# Design review: a nanobody against CbiX

The starting design is a 125-residue nanobody that uses its CDR3 loop to lie across a helix and a neighbouring strand of the cobalamin biosynthesis protein CbiX from Nitrospirales. All structures and binding outcomes here are computed, not measured.

Target sequence: MKALVMIAHGSRREEANAEFIALVGQVKTAVGSKCDFVEHCFLEIASPSLAEAIEHMIENGATYISIFPYFLNSGNHVLRDLPEIADRLTRQYPDCTITLLPYFGTFKGIAELISRHIPGNT

Starting nanobody: QVQLVESGGGSVQAGGSLRLSCAASGTVSSIKTMGWFRQAPGKEREGVAALITSSGTTYYADSVKGRFTVSLDNAKNTVYLQMNSLKPEDTALYYCAAVRFIIPGQIGPEYFSYWGQGTQVTVSA

The two are predicted to dock like this:
Amino acid sequence: MKALVMIAHGSRREEANAEFIALVGQVKTAVGSKCDFVEHCFLEIASPSLAEAIEHMIENGATYISIFPYFLNSGNHVLRDLPEIADRLTRQYPDCTITLLPYFGTFKGIAELISRHIPGNT
Amino acid sequence: QVQLVESGGGSVQAGGSLRLSCAASGTVSSIKTMGWFRQAPGKEREGVAALITSSGTTYYADSVKGRFTVSLDNAKNTVYLQMNSLKPEDTALYYCAAVRFIIPGQIGPEYFSYWGQGTQVTVSA
Repeated sequence: MKALVMIAHGSRREEANAEFIALVGQVKTAVGSKCDFVEHCFLEIASPSLAEAIEHMIENGATYISIFPYFLNSGNHVLRDLPEIADRLTRQYPDCTITLLPYFGTFKGIAELISRHIPGNT
Repeated sequence: QVQLVESGGGSVQAGGSLRLSCAASGTVSSIKTMGWFRQAPGKEREGVAALITSSGTTYYADSVKGRFTVSLDNAKNTVYLQMNSLKPEDTALYYCAAVRFIIPGQIGPEYFSYWGQGTQVTVSA
């Protein structure tokens, strides 16, 4: 089975975490049958952690897991923490295929999306 | 636990071709993405090409697209970089790299865990 886990940094502000969780719910609807599971997780502060989410998905039968980093910029979390965690999990679960997707800030179309929201002459 | 050894570097005149090889040994069945990187003197290491081992899907830097081809021989656990129409600006130390997870569309060096020692490619005008 195929799973998507979306990961954000995690915040002490519960409202920020709730906004991310709501987005994950919208993504779950949008991806439809492409994924059997769509879950959220956090790198720090809030639960579940990336490892906890992946372990839960594997227990429920996931054999392909895509990790989507919900980050706008390539800080240490994107460049070092996530690759390091992914490498550790592939060693723990050798029968599971893990994909580390490009982080959100690299998506083509972000500039166009921003441009479309700038007020102009109709 | 993965060792990577590059070979096939050398000197060639502009317009020429070279084929680099990267032999992987150790726990090679766990490798999911392999890539080629290069570093010219005074510059940062940059991604050249990458390959997802399970699907054969390939990715290229814009500067080499159409001229370079990455391929995999699963039986030999060897990845190749065929470099055609070489230019002086392709002169660099070329590195093979590998990692245990799939990295679609990304050729950033920070994602890779295992590295070879490099092989020099020199393209004279």

Residues are numbered sequentially along each chain, not by an antibody scheme. Binder I102 makes backbone hydrogen bonds with target I98 and L100, much as one strand pairs with another. Beside it, binder F101 reaches between that strand and the helix, while binder Y111 touches both elements. Binder P104 and Q106 follow the strand toward a loop, and binder E110 and R100 sit near opposite ends of the helical patch.

## Trial 1: E110D and Y111G

Binder E110, which rests against target L79, becomes aspartate, and Y111, which touches target P83 and L100, becomes glycine. The verdict on the pair is greatly reduced predicted binding.

The variant cannot be placed reliably on the target. Losing the tyrosine ring probably removes a bridge between helix and strand, though the shorter acid may contribute.

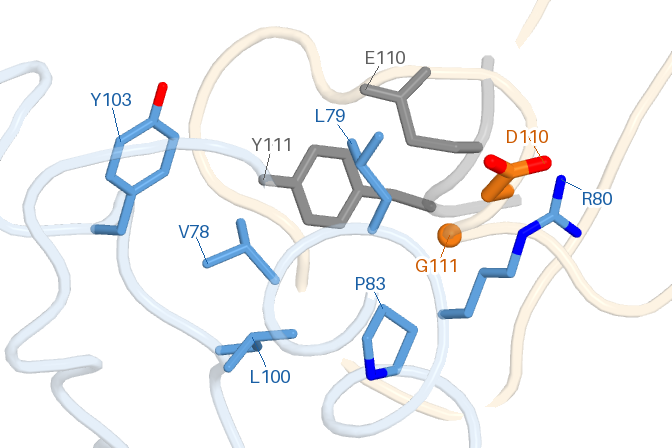
Y111G and E110D near target L79, P83 and L100, with old side chains gray, new ones orange and target residues blue. In every panel, a dashed line is a polar contact in that particular model; the discussion ignores those that don't recur across predictions.

## Trial 2: P104M and I107L

Methionine replaces binder P104, which lies against target T99, and leucine replaces I107, which has no consistent target contact. When these enter the running best, predicted binding declines sharply.

No dependable binding geometry emerges. Proline restricts the backbone and may hold CDR3 in shape, but this trial does not separate the two replacements.

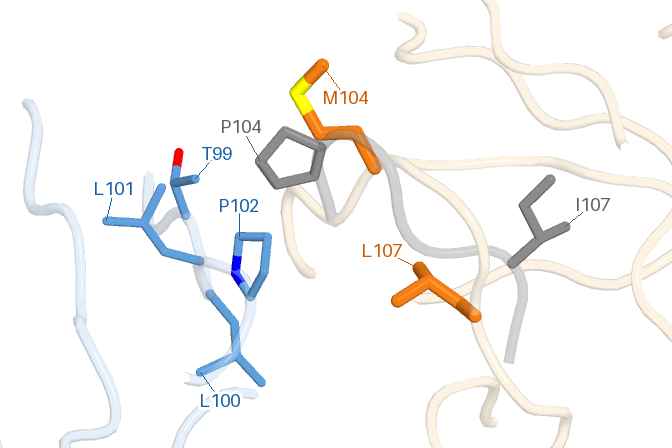
P104M and I107L, overlaid on the earlier design's pose, beside target T99, L100, L101 and P102.

## Trial 3: I102T and E110F

Binder I102, whose side chain meets target T97 and T99, becomes threonine, while E110, beside target L79, becomes phenylalanine. With both, modelled binding weakens greatly.

The new contacts are uncertain. Threonine keeps isoleucine's branching but is smaller and more polar, so it may cover the strand less well. The bulky ring at 110 could also be responsible.

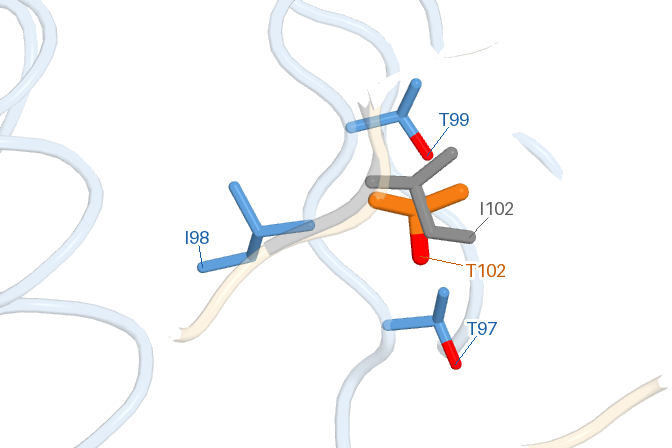
I102T beside target T97, I98 and T99.

## Trial 4: F101P and I103L

Proline replaces binder F101, which touches target P83, A86, D87, I98 and L100. Leucine replaces binder I103, which only grazes target L100. Given these replacements, the model expects much diminished binding.

The complex has no trustworthy arrangement. Proline probably leaves the space between helix and strand underfilled, and may distort the backbone next to the hydrogen bonds of binder I102. The leucine's share is unknown.

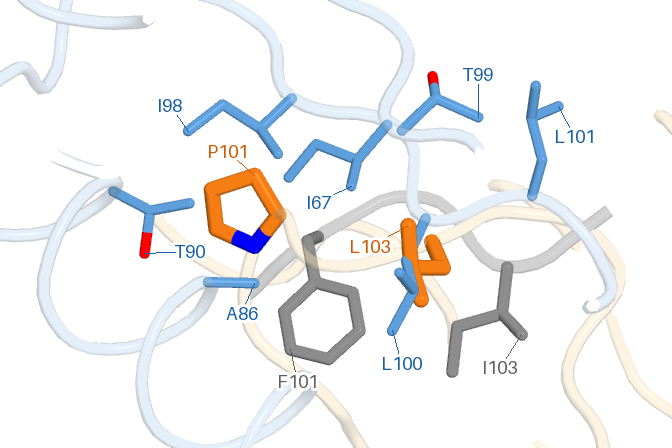
F101P and I103L, overlaid on the earlier design's pose, near target A86, T90, I98 and L100.

## Trial 5: I102V and I103R

Binder I102, paired with the target strand, becomes valine, and I103, in marginal contact with target L100, becomes arginine. The verdict is a large loss of predicted binding.

Where the nanobody sits is now unclear. Valine offers less surface to target T97 and T99, and arginine brings a charge near a nonpolar patch, so either could unsettle the pairing.

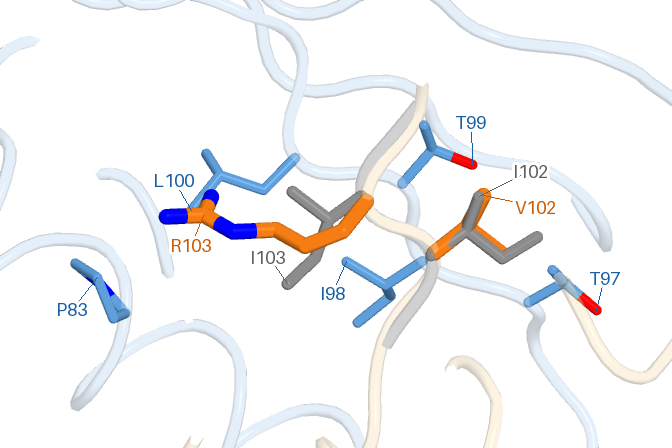
I102V and I103R near target P83, T97, T99 and L100.

## Trial 6: R100K

Binder R100, close to the likewise positive target R91, becomes lysine. When this enters the running best, computed binding declines.

The prediction is too uncertain to assign contacts. Since lysine keeps the charge, arginine's reach or its flat, hydrogen-bonding guanidinium group may be what matters.

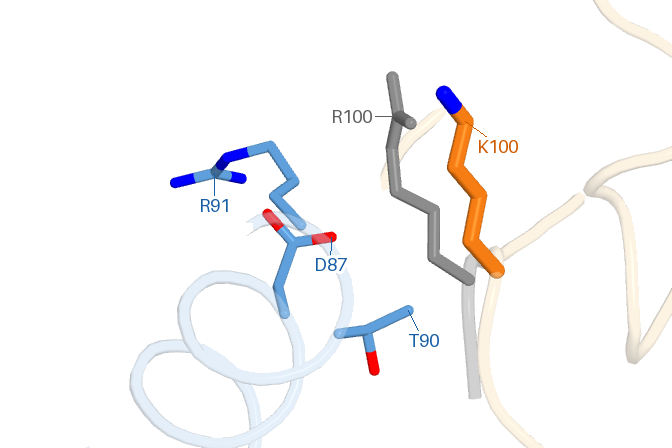
R100K near target D87, T90 and R91.

## Trial 7: F101V and E110V

Valine replaces both binder F101, between the target's helix and strand, and binder E110, against target L79. With this pair, predicted binding weakens severely.

The model does not settle on a placement. Valine may be too short to reach the surfaces these positions cover, although the loss cannot be assigned to either one.

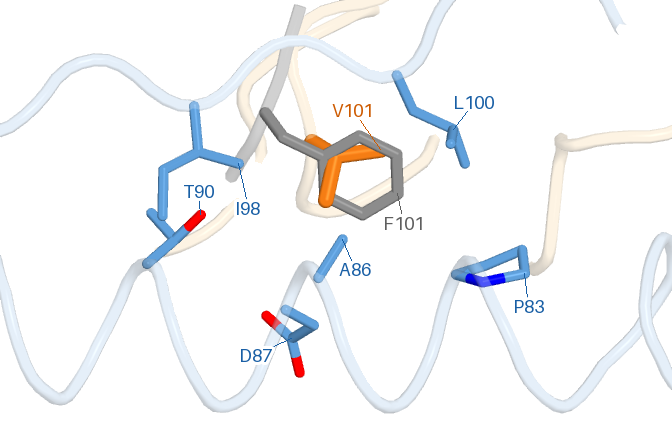
F101V among target P83, A86, D87, I98 and L100.

## Trial 8: I102L and Q106H

Binder I102, over target T97 and T99, becomes leucine. Binder Q106, which hydrogen bonds to the backbone of target L100 and touches target P102, becomes histidine. Given both, the model expects far weaker binding.

No reliable contacts can be read. Leucine lacks the branch next to the backbone that suits isoleucine to strands, and histidine's rigid ring may fit poorly where a flexible chain lay.

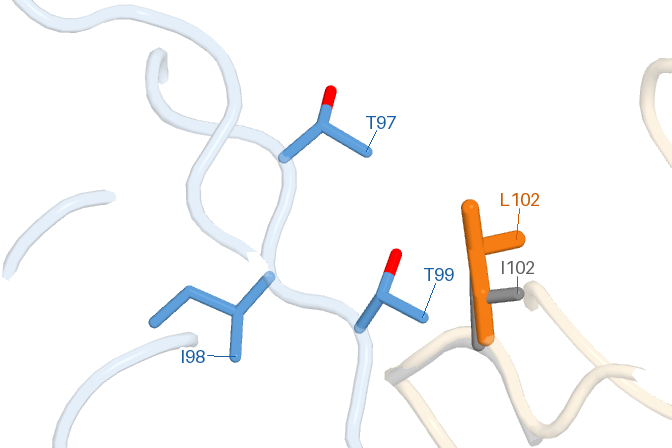
I102L beside target T97, I98 and T99.

## Trial 9: E110R and S113W

Arginine replaces binder E110, next to target L79, and tryptophan replaces S113, which just brushes target D87. The verdict is sharply reduced predicted binding, so the starting design remains the running best.

The variant's orientation is unresolved. Tryptophan could crowd the helix, and the reversed charge at 110 could be unfavorable near target R80.

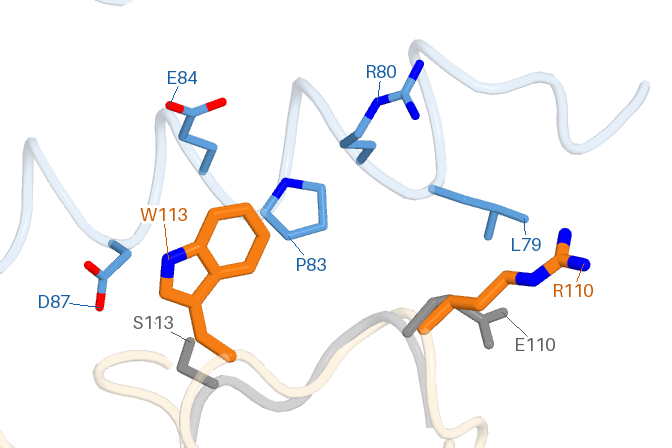
S113W and E110R along target L79, R80, P83, E84 and D87.

## Trial 10: F101L and I107L

Leucine replaces binder F101, in contact with target P83, A86, D87, I98 and L100, and binder I107, which has no lasting partner on the target. When these enter the running best, predicted binding improves, and both are carried forward.

Binder L101 keeps target A86, D87 and I98, gives up P83 and L100, and gains T90. Binder L107 still makes no regular contact. A better fit at 101 is the likelier explanation, as leucine is nonpolar, longer than valine and less bulky than phenylalanine, but neither replacement is tested alone. The tolerance of I107L here also points toward P104M as the trouble in trial 2.

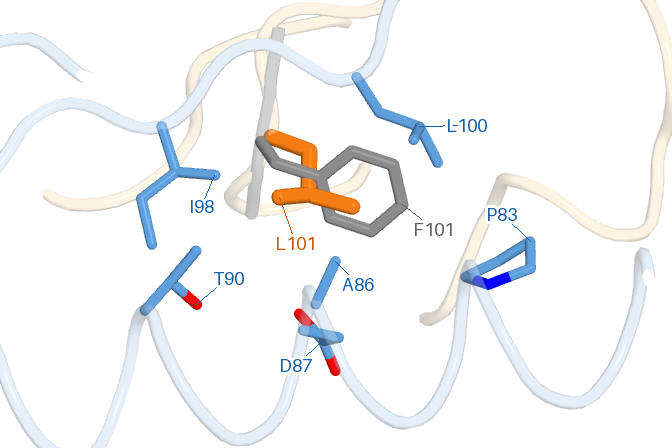
F101L among target P83, A86, D87, T90, I98 and L100.

## Trial 11: R100M and Y111D

Binder R100, now lying against target T90 and R91, becomes methionine, and Y111, on target P83 and L100, becomes aspartate. With these, modelled binding weakens greatly.

The model offers no credible docking. Methionine lacks arginine's hydrogen-bond donors, and aspartate sets a charge where a ring covered nonpolar surface. Both are plausible costs.

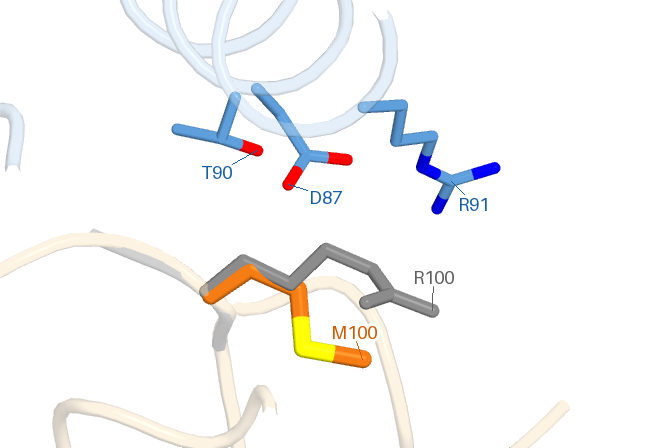
R100M, overlaid on the earlier design's pose, near target D87, T90 and R91.

## Trial 12: R100N

Asparagine replaces binder R100, which leans on target T90 and R91. Given this single replacement, the model expects greatly diminished binding.

Its contacts cannot be established. Asparagine can hydrogen bond but is probably too short here, and any relief from repulsion by target R91 evidently fails to compensate.

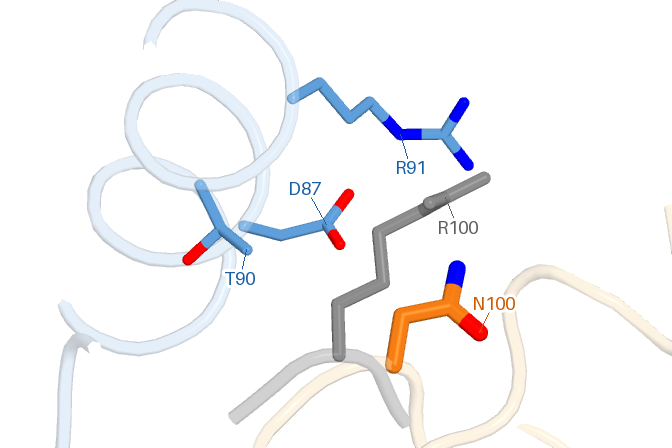
R100N near target D87, T90 and R91.

## Trial 13: Q106M

Binder Q106 becomes methionine. In the running best, the glutamine touches target P102 but no longer shows its hydrogen bond to the target backbone. The verdict is improved predicted binding, and Q106M is carried forward.

Methionine touches the same proline, so the contacts alone do not explain the gain. A flexible nonpolar chain probably suits the proline ring better than an amide with no partner on the target.

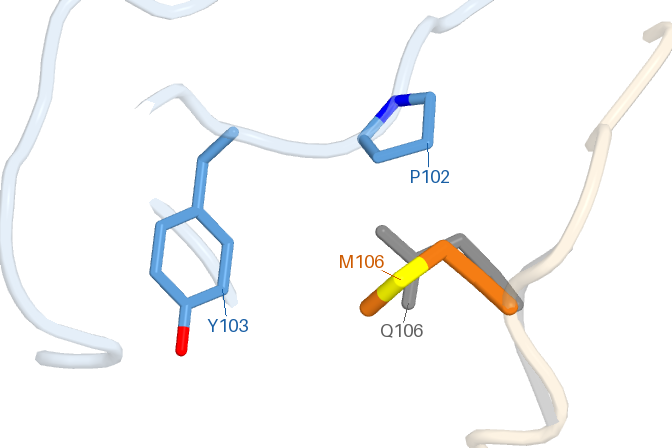
Q106M beside target P102 and Y103.

## Trial 14: R100G and S113D

Glycine replaces binder R100, which now hydrogen bonds to target T90 and touches T90 and R91. Aspartate replaces binder S113, now hydrogen bonded to target D87. When these enter the running best, computed binding declines steeply.

No convincing complex results. Glycine removes the side chain that meets the helix, and aspartate would face another acid, so both may do harm.

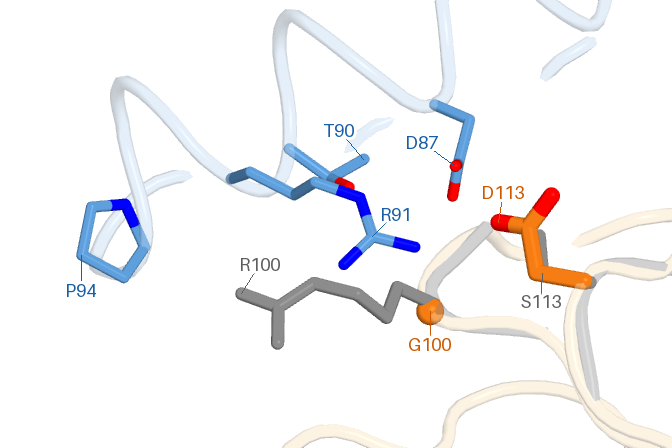
R100G and S113D, overlaid on the earlier design's pose, near target D87, T90 and R91.

## Trial 15: V99A and E110Q

Binder V99, in faint contact with target D87, becomes alanine, and E110, against target L79, becomes glutamine. With this pair, predicted binding improves, and both join the running best.

Binder A99 has no persistent target contact, and Q110 stays on target L79. Elsewhere, binder M106 gains contact with target L101, while binder I103 loses contact with target L100. A neutral amide may sit more comfortably against leucine than an acid does, or the smaller alanine may let the loop resettle. The credit cannot be divided.

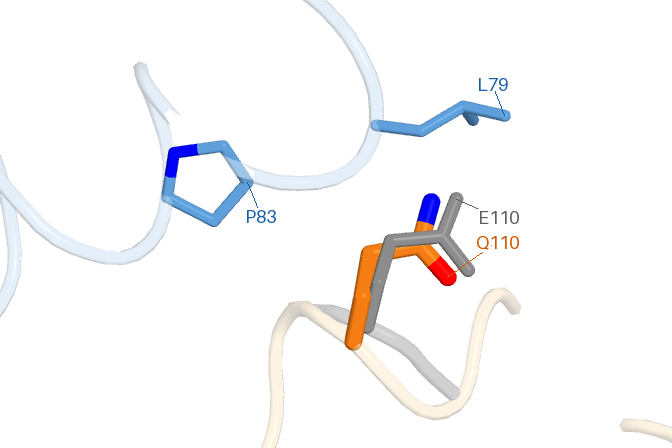
E110Q beside target L79 and P83.

## Trial 16: V28T

Threonine replaces binder V28, a CDR1 residue with no sustained target contact. Given this replacement, the model expects essentially unaltered binding, and the running best keeps valine.

Threonine also stays out of the interface, which probably explains why a swap of similar shapes matters so little.

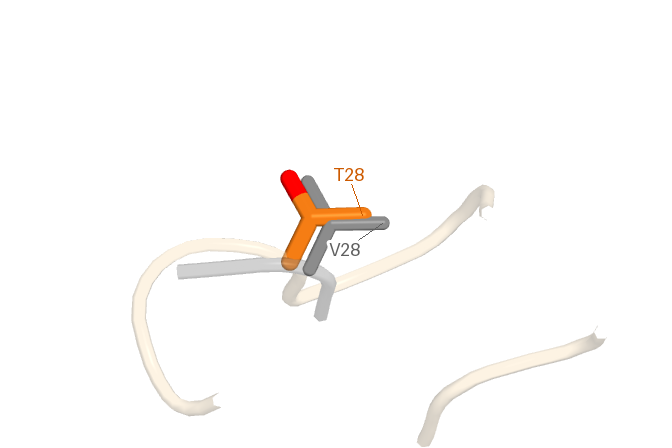
V28T, with no target residue close enough to be drawn.

## Trial 17: R100H

Binder R100 becomes histidine. The arginine now forms a salt bridge with target D87, besides hydrogen bonding to target T90 and resting against T90 and R91. The verdict is greatly reduced predicted binding.

The variant has no well-defined position. Histidine is shorter and mostly neutral, so it is unlikely to engage target D87 and T90 together.

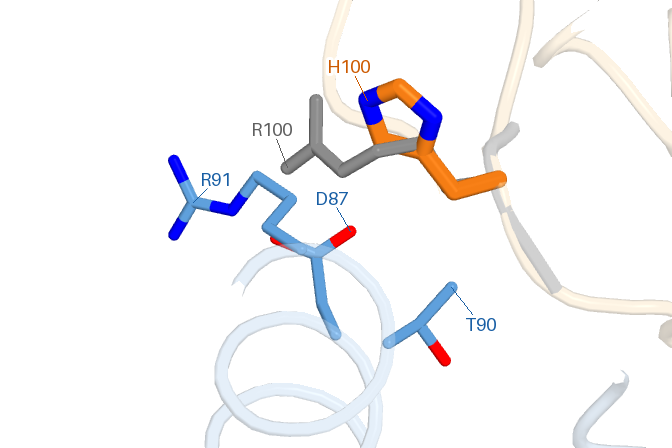
R100H near target D87, T90 and R91.

## Trial 18: L101W and Q110I

Binder L101, nestled among target A86, D87, T90 and I98, becomes tryptophan, and binder Q110, on target L79, becomes isoleucine. When these enter the running best, predicted binding declines heavily, and neither is kept.

The resulting interface is indeterminate. Tryptophan may be too large for the space between helix and strand, though the branched residue at 110 may add to the loss.

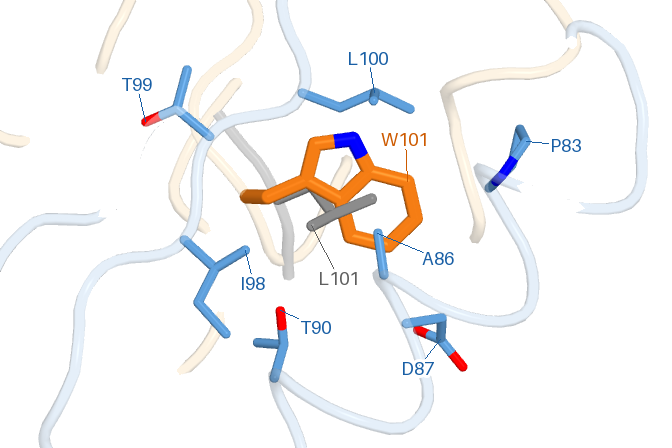
L101W among target A86, D87, T90, I98 and L100.

## The design with V99A, F101L, Q106M, I107L and E110Q

The best design overall comes from trial 15. Its predicted binding is far better than that of the start, and its interface is modelled with confidence.

Final nanobody: QVQLVESGGGSVQAGGSLRLSCAASGTVSSIKTMGWFRQAPGKEREGVAALITSSGTTYYADSVKGRFTVSLDNAKNTVYLQMNSLKPEDTALYYCAAARLIIPGMLGPQYFSYWGQGTQVTVSA

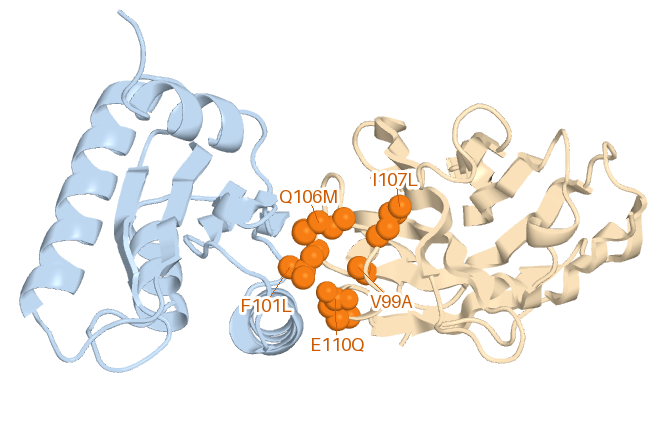
The whole final complex, with the target pale blue, the binder pale orange and the side chains that differ from the start as orange spheres.

## What this target wants from a binder

The predictions favor a loop that pairs with the target strand at I98 and L100 while covering the adjacent helix. Along the strand, they favor isoleucine at binder 102 and proline at 104, followed by a flexible nonpolar methionine at 106, which ends up against target L100, L101 and P102. Between strand and helix, they favor a medium-sized hydrophobic residue, leucine, at binder 101 and a tyrosine ring at 111.

On the helix, the clearest preference is for arginine at binder 100, which engages target D87 and T90 despite the nearby R91. Lysine, asparagine and histidine each lower predicted binding on their own. A small hydrogen-bonding serine at binder 113 also meets target D87, and neutral glutamine at binder 110 appears to suit target L79.

The remaining cautions rest on paired replacements and are less certain. The predictions disfavor designs with proline, valine or tryptophan at binder 101, even conservative changes at 102, loss of the proline at 104 or the ring at 111, and a bulky or acidic side chain at 113.